# Editing a minibinder against a Bacillota ATP-binding protein

The binder covers a surface formed by a short helix, a strand and neighbouring loops of an ATP-binding protein from Bacillota. Aromatic and aliphatic side chains lie there among charged ones. The binder, a 66-residue minibinder, meets it mainly with its first two helices.

Target sequence: MQRGDIILDILEVIKNGESNTVEFKSWIKTPHFKEMIDLLVKEAVGFANTKGGRIFAGVEDNGEITGCNSFDTQNIIESIYDKTIPKLFTEIEIVQIQDKTILQITVEKSPNKISTSKGISYKRLGKNTKPDYPVEYSSNRIDGFKGDYSSKVIEPSIKKM

Starting binder: MLSPAEEYEDNRRQIELLIRQFARKLRRNGANSPEVRKFRRFAVRIIRKQGMPEYLPEVDELVARQ

In silico complex, binder last:
């Protein structure tokens, strides 16, 4: 996809809002890289287990483009890869829009069910990512993100661009 | 739960996605771009980490076609 086509697509998607294939993540409101990675892993697993989708980092829930700073896309890709079972590779495009930098993180649907390294699986329900519990153990719960604890593996630091 | 054969096939699919991303970056930015060179090193590292060096010639061949 050429750069101009990517920008038009992203603006259209942002105008249309979040959906079962689109998620916005605020970069400026996530104070630590480790927390950002945990959020991205959850969303990526949810997309992979459902229809695939895209995460736009640097976009607020209301569609305001606020941007990202101090990121290393390869570190993000590898962090998601290391924290998923089976391993999940994501694609990241750096996009310049309205004097801001955002990240388009693309997740392909997986033929196999993905979980986090802590054993929690997720799926998309509407525009939300929810834990995917076995039917015999639960009704669907409103909040089941108990898998946000790190594995204590030393993560690579986020490097400046 | 994936069997070893299923796990291998899933890992193979993921490497193919990585190579497709590399091919797109190569077409957009050219082989001498610092971003493409950095991504090539990343792709090689992941291919080796997964124990699938049979995909290294494909990376090299993509560059050669430029």

Nothing here was measured: every structure and effect is a computed prediction.

The target's helix presents Q74, I77, E78 and Y81, a loop carries P86, K87 and F89, and the strand runs from E91 to I94. Edits always name binder residues. Each variant is built on the running best, initially the starting binder, and compared with it.

## L18→Q/R24→Y

With L18→Q/R24→Y applied, predicted binding is greatly reduced. Binder L18 rests against target F89, and R24 forms a salt bridge with target E91. The variant cannot be placed reliably, so its contacts are unknown, but making the first residue polar and the second uncharged plausibly weakens both interactions.

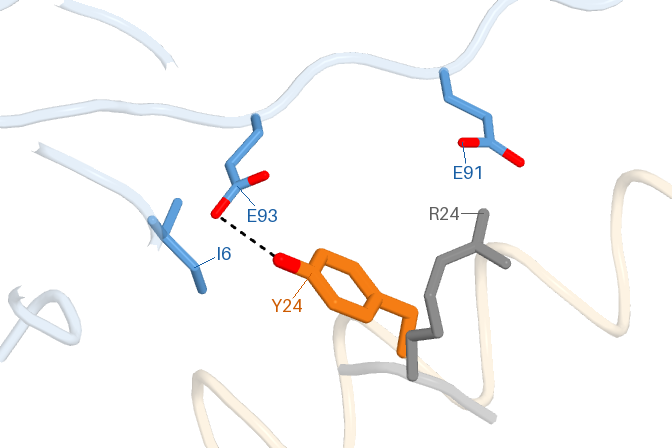
R24→Y near target I6, E91 and E93, with the old side chain gray, the new one orange and target residues blue. Each close-up shows one of several predicted models, with close polar atoms joined by dashes; the text goes by what most predictions agree on, which may be fewer bonds.

## R13→E/F42→H

Summed up in a word, the prediction for R13→E/F42→H is worse. Binder R13 touches target P111, while F42 lies across target Q74, I77, E78 and F89. No dependable pose emerges. The smaller, more polar histidine may cover that patch poorly, though the charge reversal could also matter.

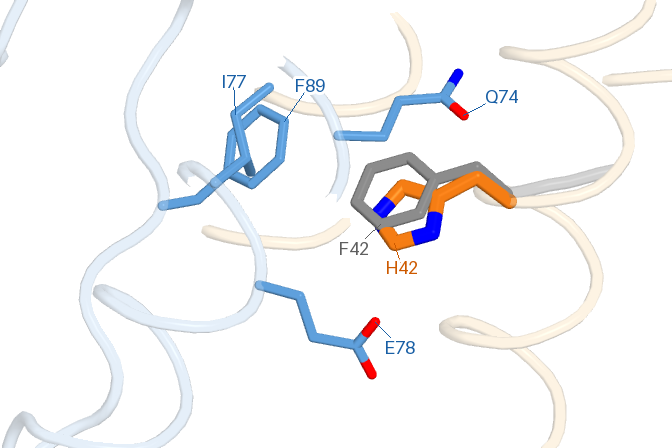
F42→H, overlaid on the earlier pose, with target Q74, I77, E78 and F89.

## N11→W/Q14→W/Q21→N/Q50→D

The N11→W/Q14→W/Q21→N/Q50→D variant is predicted to perform far worse than the running best. Binder Q14 hydrogen-bonds to the backbone of target K87, which N11 grazes. Q21 touches target E91, and Q50 hydrogen-bonds to target Y81. The new arrangement is uncertain, but two tryptophans may crowd the loop.

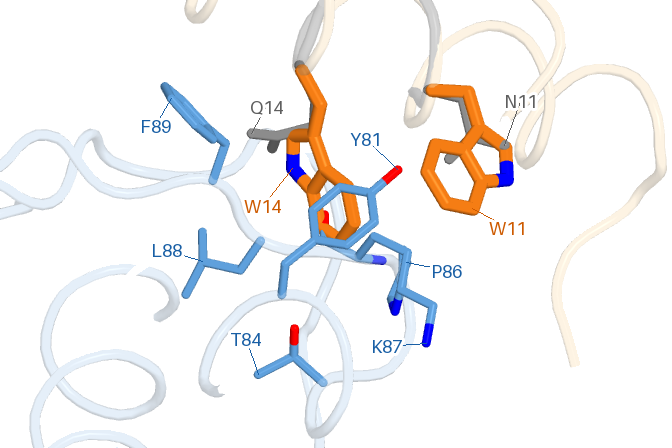
Q14→W and N11→W, overlaid on the earlier pose, by target P86, K87, L88 and F89.

## L17→R/R45→L

Modelled binding with L17→R/R45→L worsens. Binder L17 only brushes target E108, whereas R45 pairs with target E78. Leucine cannot keep that salt bridge, and with the pose unresolved there is no evidence that the new arginine makes another.

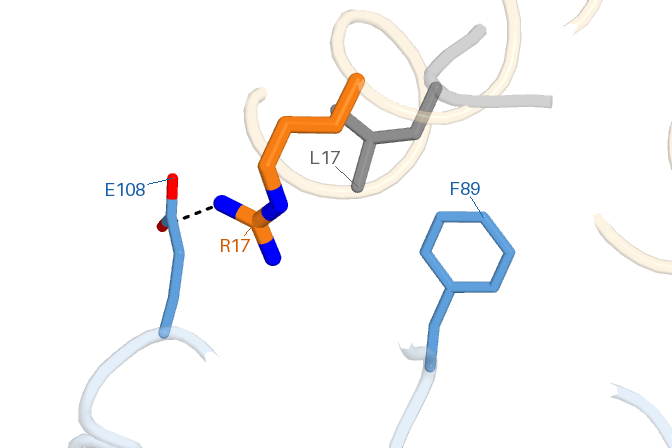
L17→R beside target F89 and E108.

## L2→Q/K49→H

With L2→Q/K49→H in place, binding is expected to weaken. Binder L2 leans on target P86 and N112, and K49 forms salt bridges with target E78 and D82. The variant's placement is unclear, but glutamine is less hydrophobic than leucine, and a mostly neutral histidine is a poor substitute for lysine's charge.

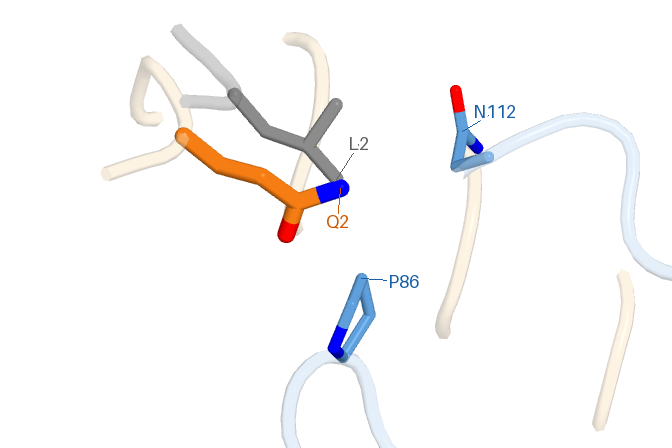
L2→Q, overlaid on the earlier pose, with target P86 and N112.

## Q14→M/L17→Y/L18→F/F42→V

For Q14→M/L17→Y/L18→F/F42→V, the computed verdict is much worse. Binder Q14, L18 and F42 all touch target F89, so its surroundings change from several sides at once. No trustworthy pose results. Losing the hydrogen bond from Q14 and the broad ring of F42 are both possible causes.

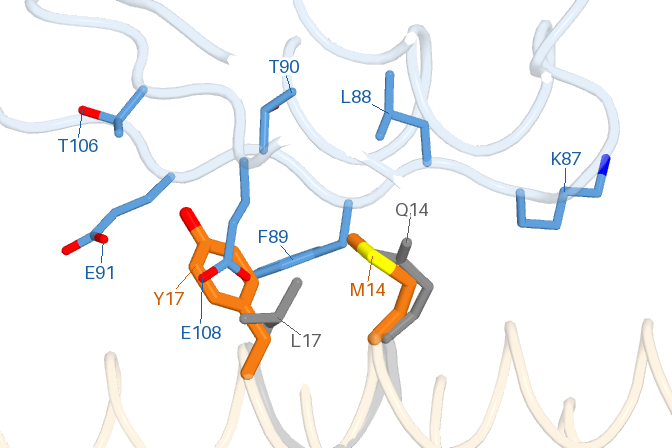
Q14→M and L17→Y near target K87, F89, E91 and E108.

## K25→D/F42→E

Against the target, K25→D/F42→E is predicted to fall far below the running best. Binder K25 has no stable contact to lose, but replacing F42 would put a carboxylate by the target's hydrophobic I77 and acidic E78. Repulsion and the cost of burying a charge are likely, although the model settles on no pose.

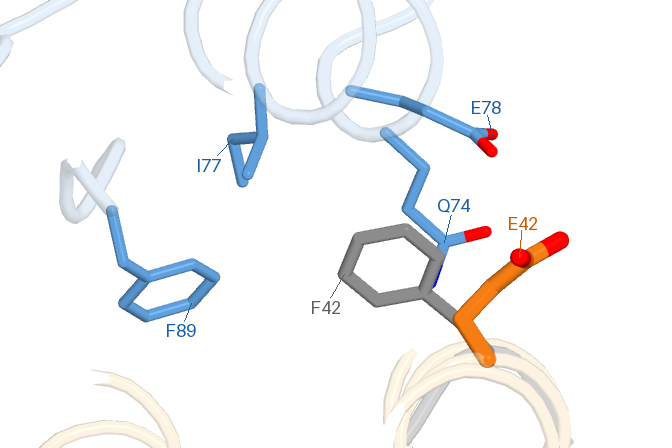
F42→E, overlaid on the earlier pose, among target Q74, I77, E78 and F89.

## F39→D/R45→W

Predicted binding with F39→D/R45→W worsens sharply. Binder F39 lies against target Q74, and R45 pairs with target E78. The new contacts cannot be read, but helix 2 gains an acid and loses a base while facing an acidic surface, probably a poor trade.

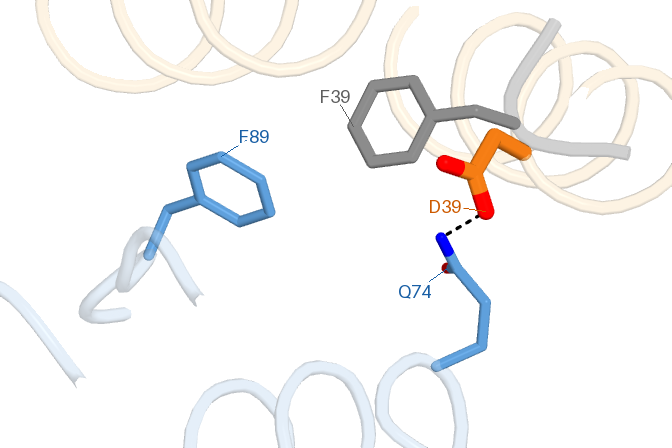
F39→D near target Q74 and F89.

## R45→M/K49→A

With R45→M/K49→A applied, modelled binding is reduced. Neither new side chain can form the salt bridges that binder R45 and K49 make with target E78 and, for K49, D82. The pose is again uncertain, but the result suggests that positive charge here is useful.

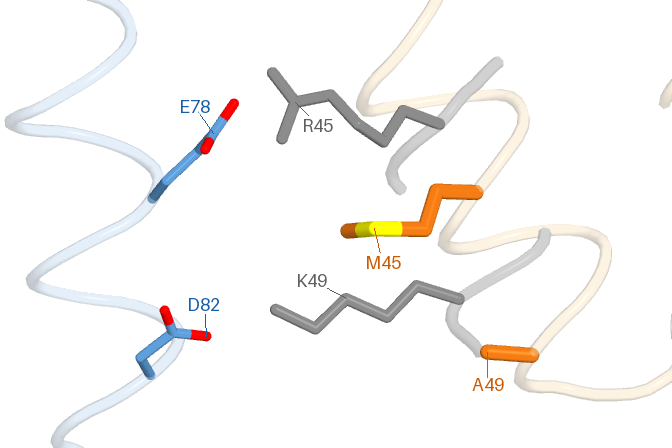
K49→A and R45→M opposite target E78 and D82.

## Q21→A/I46→V

The forecast for Q21→A/I46→V is far better. Binder A21 keeps the contact with target E91 and adds F89, while V46 still meets target Y81. Elsewhere, binder E7 reaches target P86 and N11 hydrogen-bonds to the backbone of K87. Smaller side chains may let the helices seat more closely, though neither edit is tested alone. Both are carried forward.

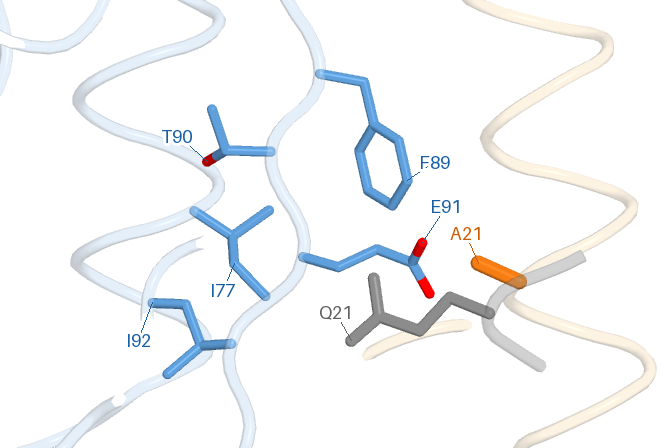
Q21→A with target F89, T90, E91 and I92.

## D10→H/E35→L

The D10→H/E35→L variant is computed to perform far better than the running best. Binder position 10 stays on target P86 but moves its hydrogen bond from N112 to the backbone of K87. L35 merely skims target T73.

Binder L17 now meets target F89, F39 meets I77, and K25 hydrogen-bonds to the backbone of I92, while the recent E7 and N11 contacts disappear. Shedding two negative charges may also suit this acidic target surface. Both edits are kept.

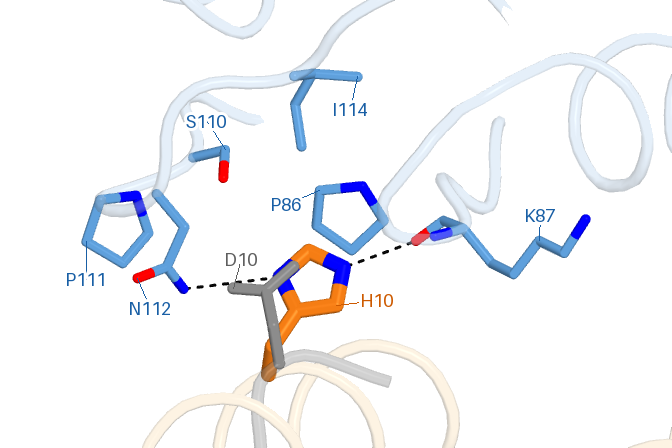
D10→H beside target P86, K87 and N112.

## R24→E/F39→Y/F42→P/R45→K

Expected binding with R24→E/F39→Y/F42→P/R45→K worsens greatly, and the binder shifts. Its E24 loses the salt bridge to target E91, and K45 touches target E78 without pairing with it. Y39 leaves target I77 and F89 for I94. P42 loses target Y81 and F89, and proline probably disturbs helix 2 as well.

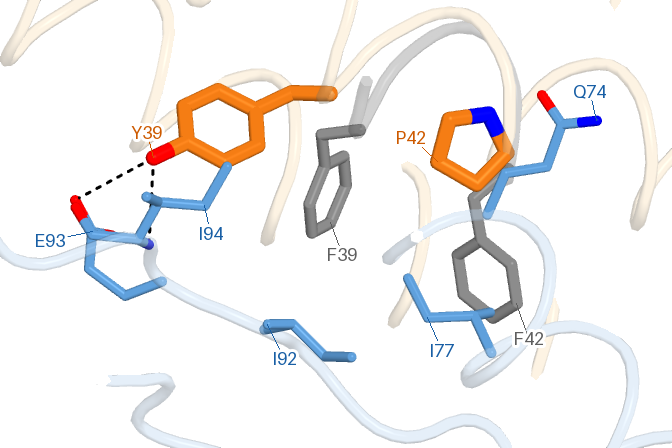
F42→P and F39→Y near target Q74, I77 and I94, with the old binder overlaid on the new pose.

## L2→N/L17→F/F39→V/R45→E

With L2→N/L17→F/F39→V/R45→E applied, predicted binding drops steeply. Binder F17 adds a contact with target E91, and N2 hydrogen-bonds to target N112 but leaves P86. V39 loses target I77 and F89, and E45 no longer engages E78. The losses on helix 2 seem to outweigh the gains, even a new salt bridge from binder K25 to target E93.

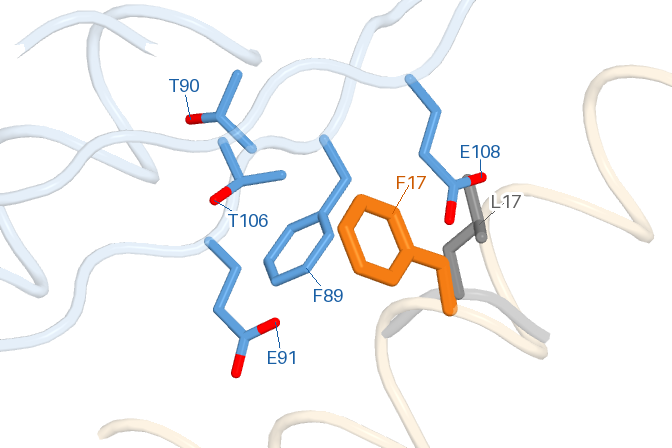
L17→F with target F89, E91 and E108.

## L2→W/Q14→E

In a word, the modelled result for L2→W/Q14→E is worse. Binder W2 keeps target P86 and N112, while E14 retains a hydrogen bond to the backbone of target F89 and adds L88. These contacts do not explain the decline, though burying glutamate's charge could be costly.

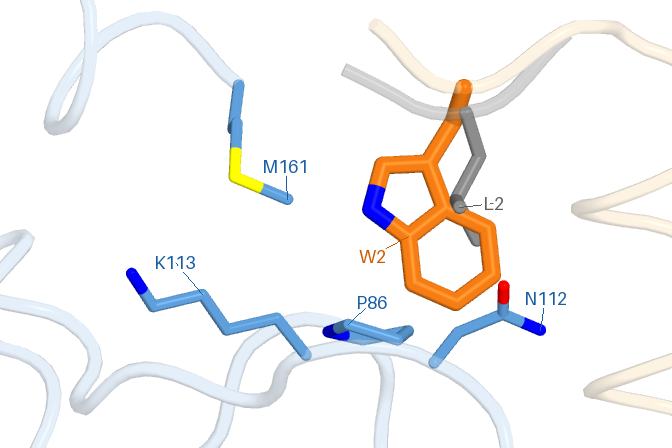
L2→W near target P86, N112 and K113.

## E7→Q/V63→I

The E7→Q/V63→I variant is predicted to be on par with the running best. Neither position holds a lasting contact with the target before or after, which probably explains why so little changes. The edits are not kept.

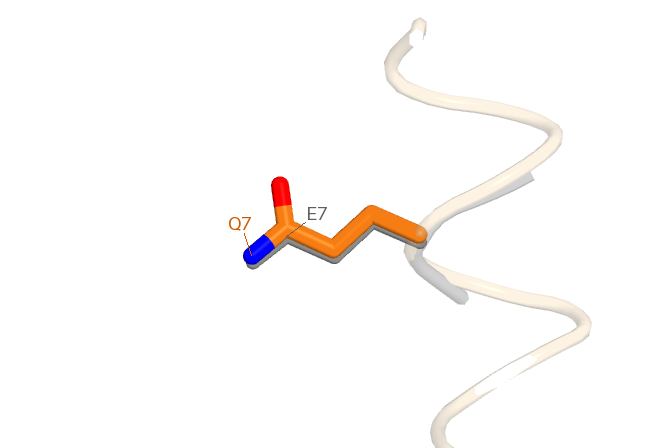
E7→Q, with no target residue close enough to draw.

## H10→F/L35→I

Computed binding with H10→F/L35→I holds. Binder F10 gives up the hydrogen bond to the backbone of target K87 but spreads over P86, K87, L88 and I114, so packing may compensate. I35 stays marginal, just reaching target I94. The running best is unchanged.

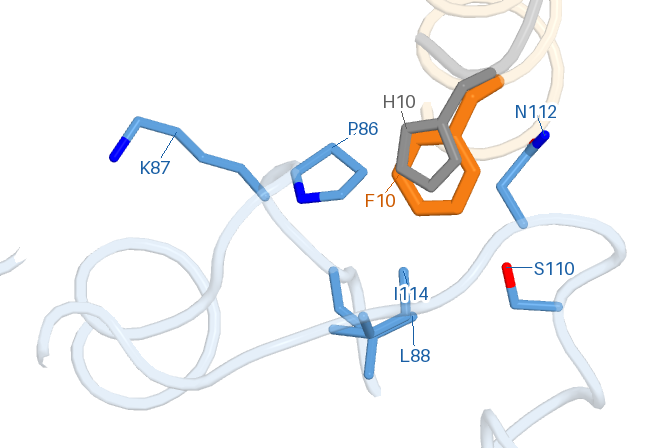
H10→F among target P86, K87, L88 and I114.

## A21→W/R24→H

With A21→W/R24→H applied, predicted binding is about maintained. Binder W21 extends to target E93, and H24 trades the E91 salt bridge for a hydrogen bond to E93. Binder N11 regains target K87, but L17 leaves F89 and K25 leaves I92. Gains and losses appear to cancel, so small size is not essential at position 21. Neither edit is retained.

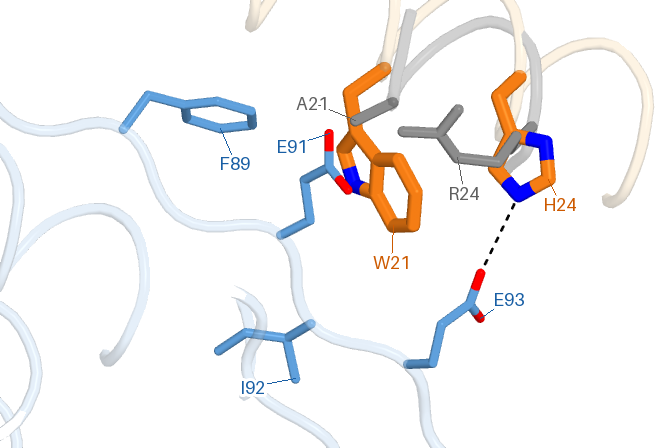
A21→W and R24→H along target F89, E91, I92 and E93.

## L18→M/N29→Y/K38→R/F39→L

For L18→M/N29→Y/K38→R/F39→L, the prediction in a word is better. Binder M18 spans target Y81 and F89, R38 preserves the salt bridge to D72, L39 keeps F89 but not I77, and Y29 grazes I94. Binder R28 gains a hydrogen bond to the backbone of target I94, while F42 loses I77 and F89. Flexible methionine may fit well between the two rings, but the credit cannot be divided. All four edits are kept.

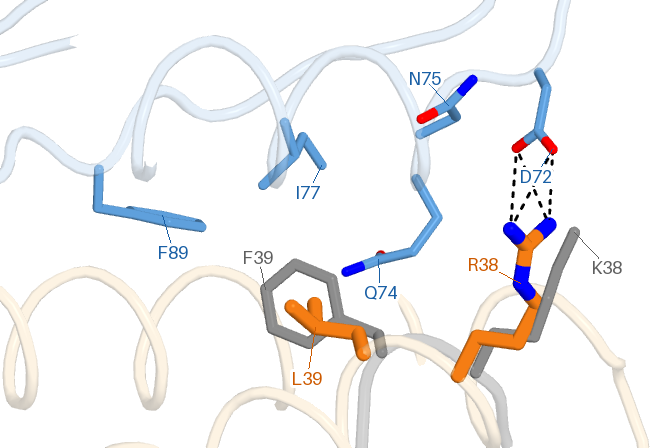
K38→R and F39→L near target D72, Q74, I77 and F89.

## The resulting design

The overall best carries D10→H/L18→M/Q21→A/N29→Y/E35→L/K38→R/F39→L/I46→V. It is predicted to bind far better than the starting binder, and its modelled interface is a confident one.

Final binder: MLSPAEEYEHNRRQIELMIRAFARKLRRYGANSPLVRRLRRFAVRVIRKQGMPEYLPEVDELVARQ

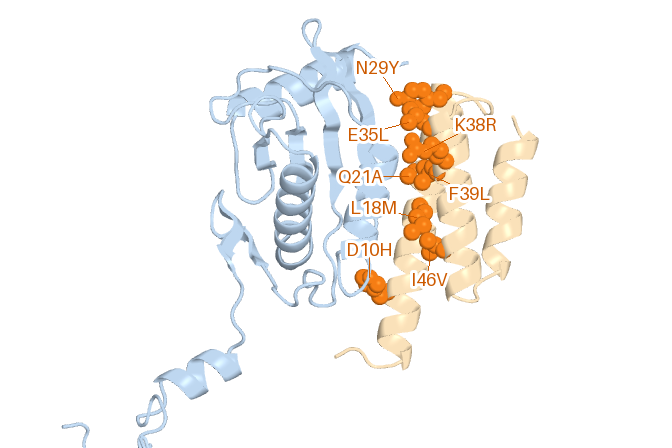
The final complex, with the target pale blue, the binder pale orange and side chains that differ from the start as orange spheres.

## What this target wants

The predictions favor hydrophobic cover for the target's two aromatic rings. Binder L17, M18, A21 and L39 surround F89, while M18, F42 and V46 meet Y81. Every variant replacing F42 fares worse, though always with other edits alongside.

Around that core, they favor positive side chains facing target acids: binder R13 with E108, R24 with E91, R28 with E93, R38 with D72 and R45 with E78. No variant lacking R45 matches the running best, whereas R24 can give way to histidine when paired with W21.

The target's exposed backbone offers further anchors, with binder H10 hydrogen-bonding to K87, Q14 to F89, K25 to I92 and R28 to I94. Position 10 also tolerates phenylalanine, while the variants that replace Q14, or L2 beside target P86, all do worse.

The predictions argue against new acids facing the target's carboxylates, charged or polar residues in the hydrophobic core, and proline within helix 2. Extra bulk earns no consistent reward, even when it adds contacts. Because every variant combines edits, these preferences are firmer as a pattern than for any single residue.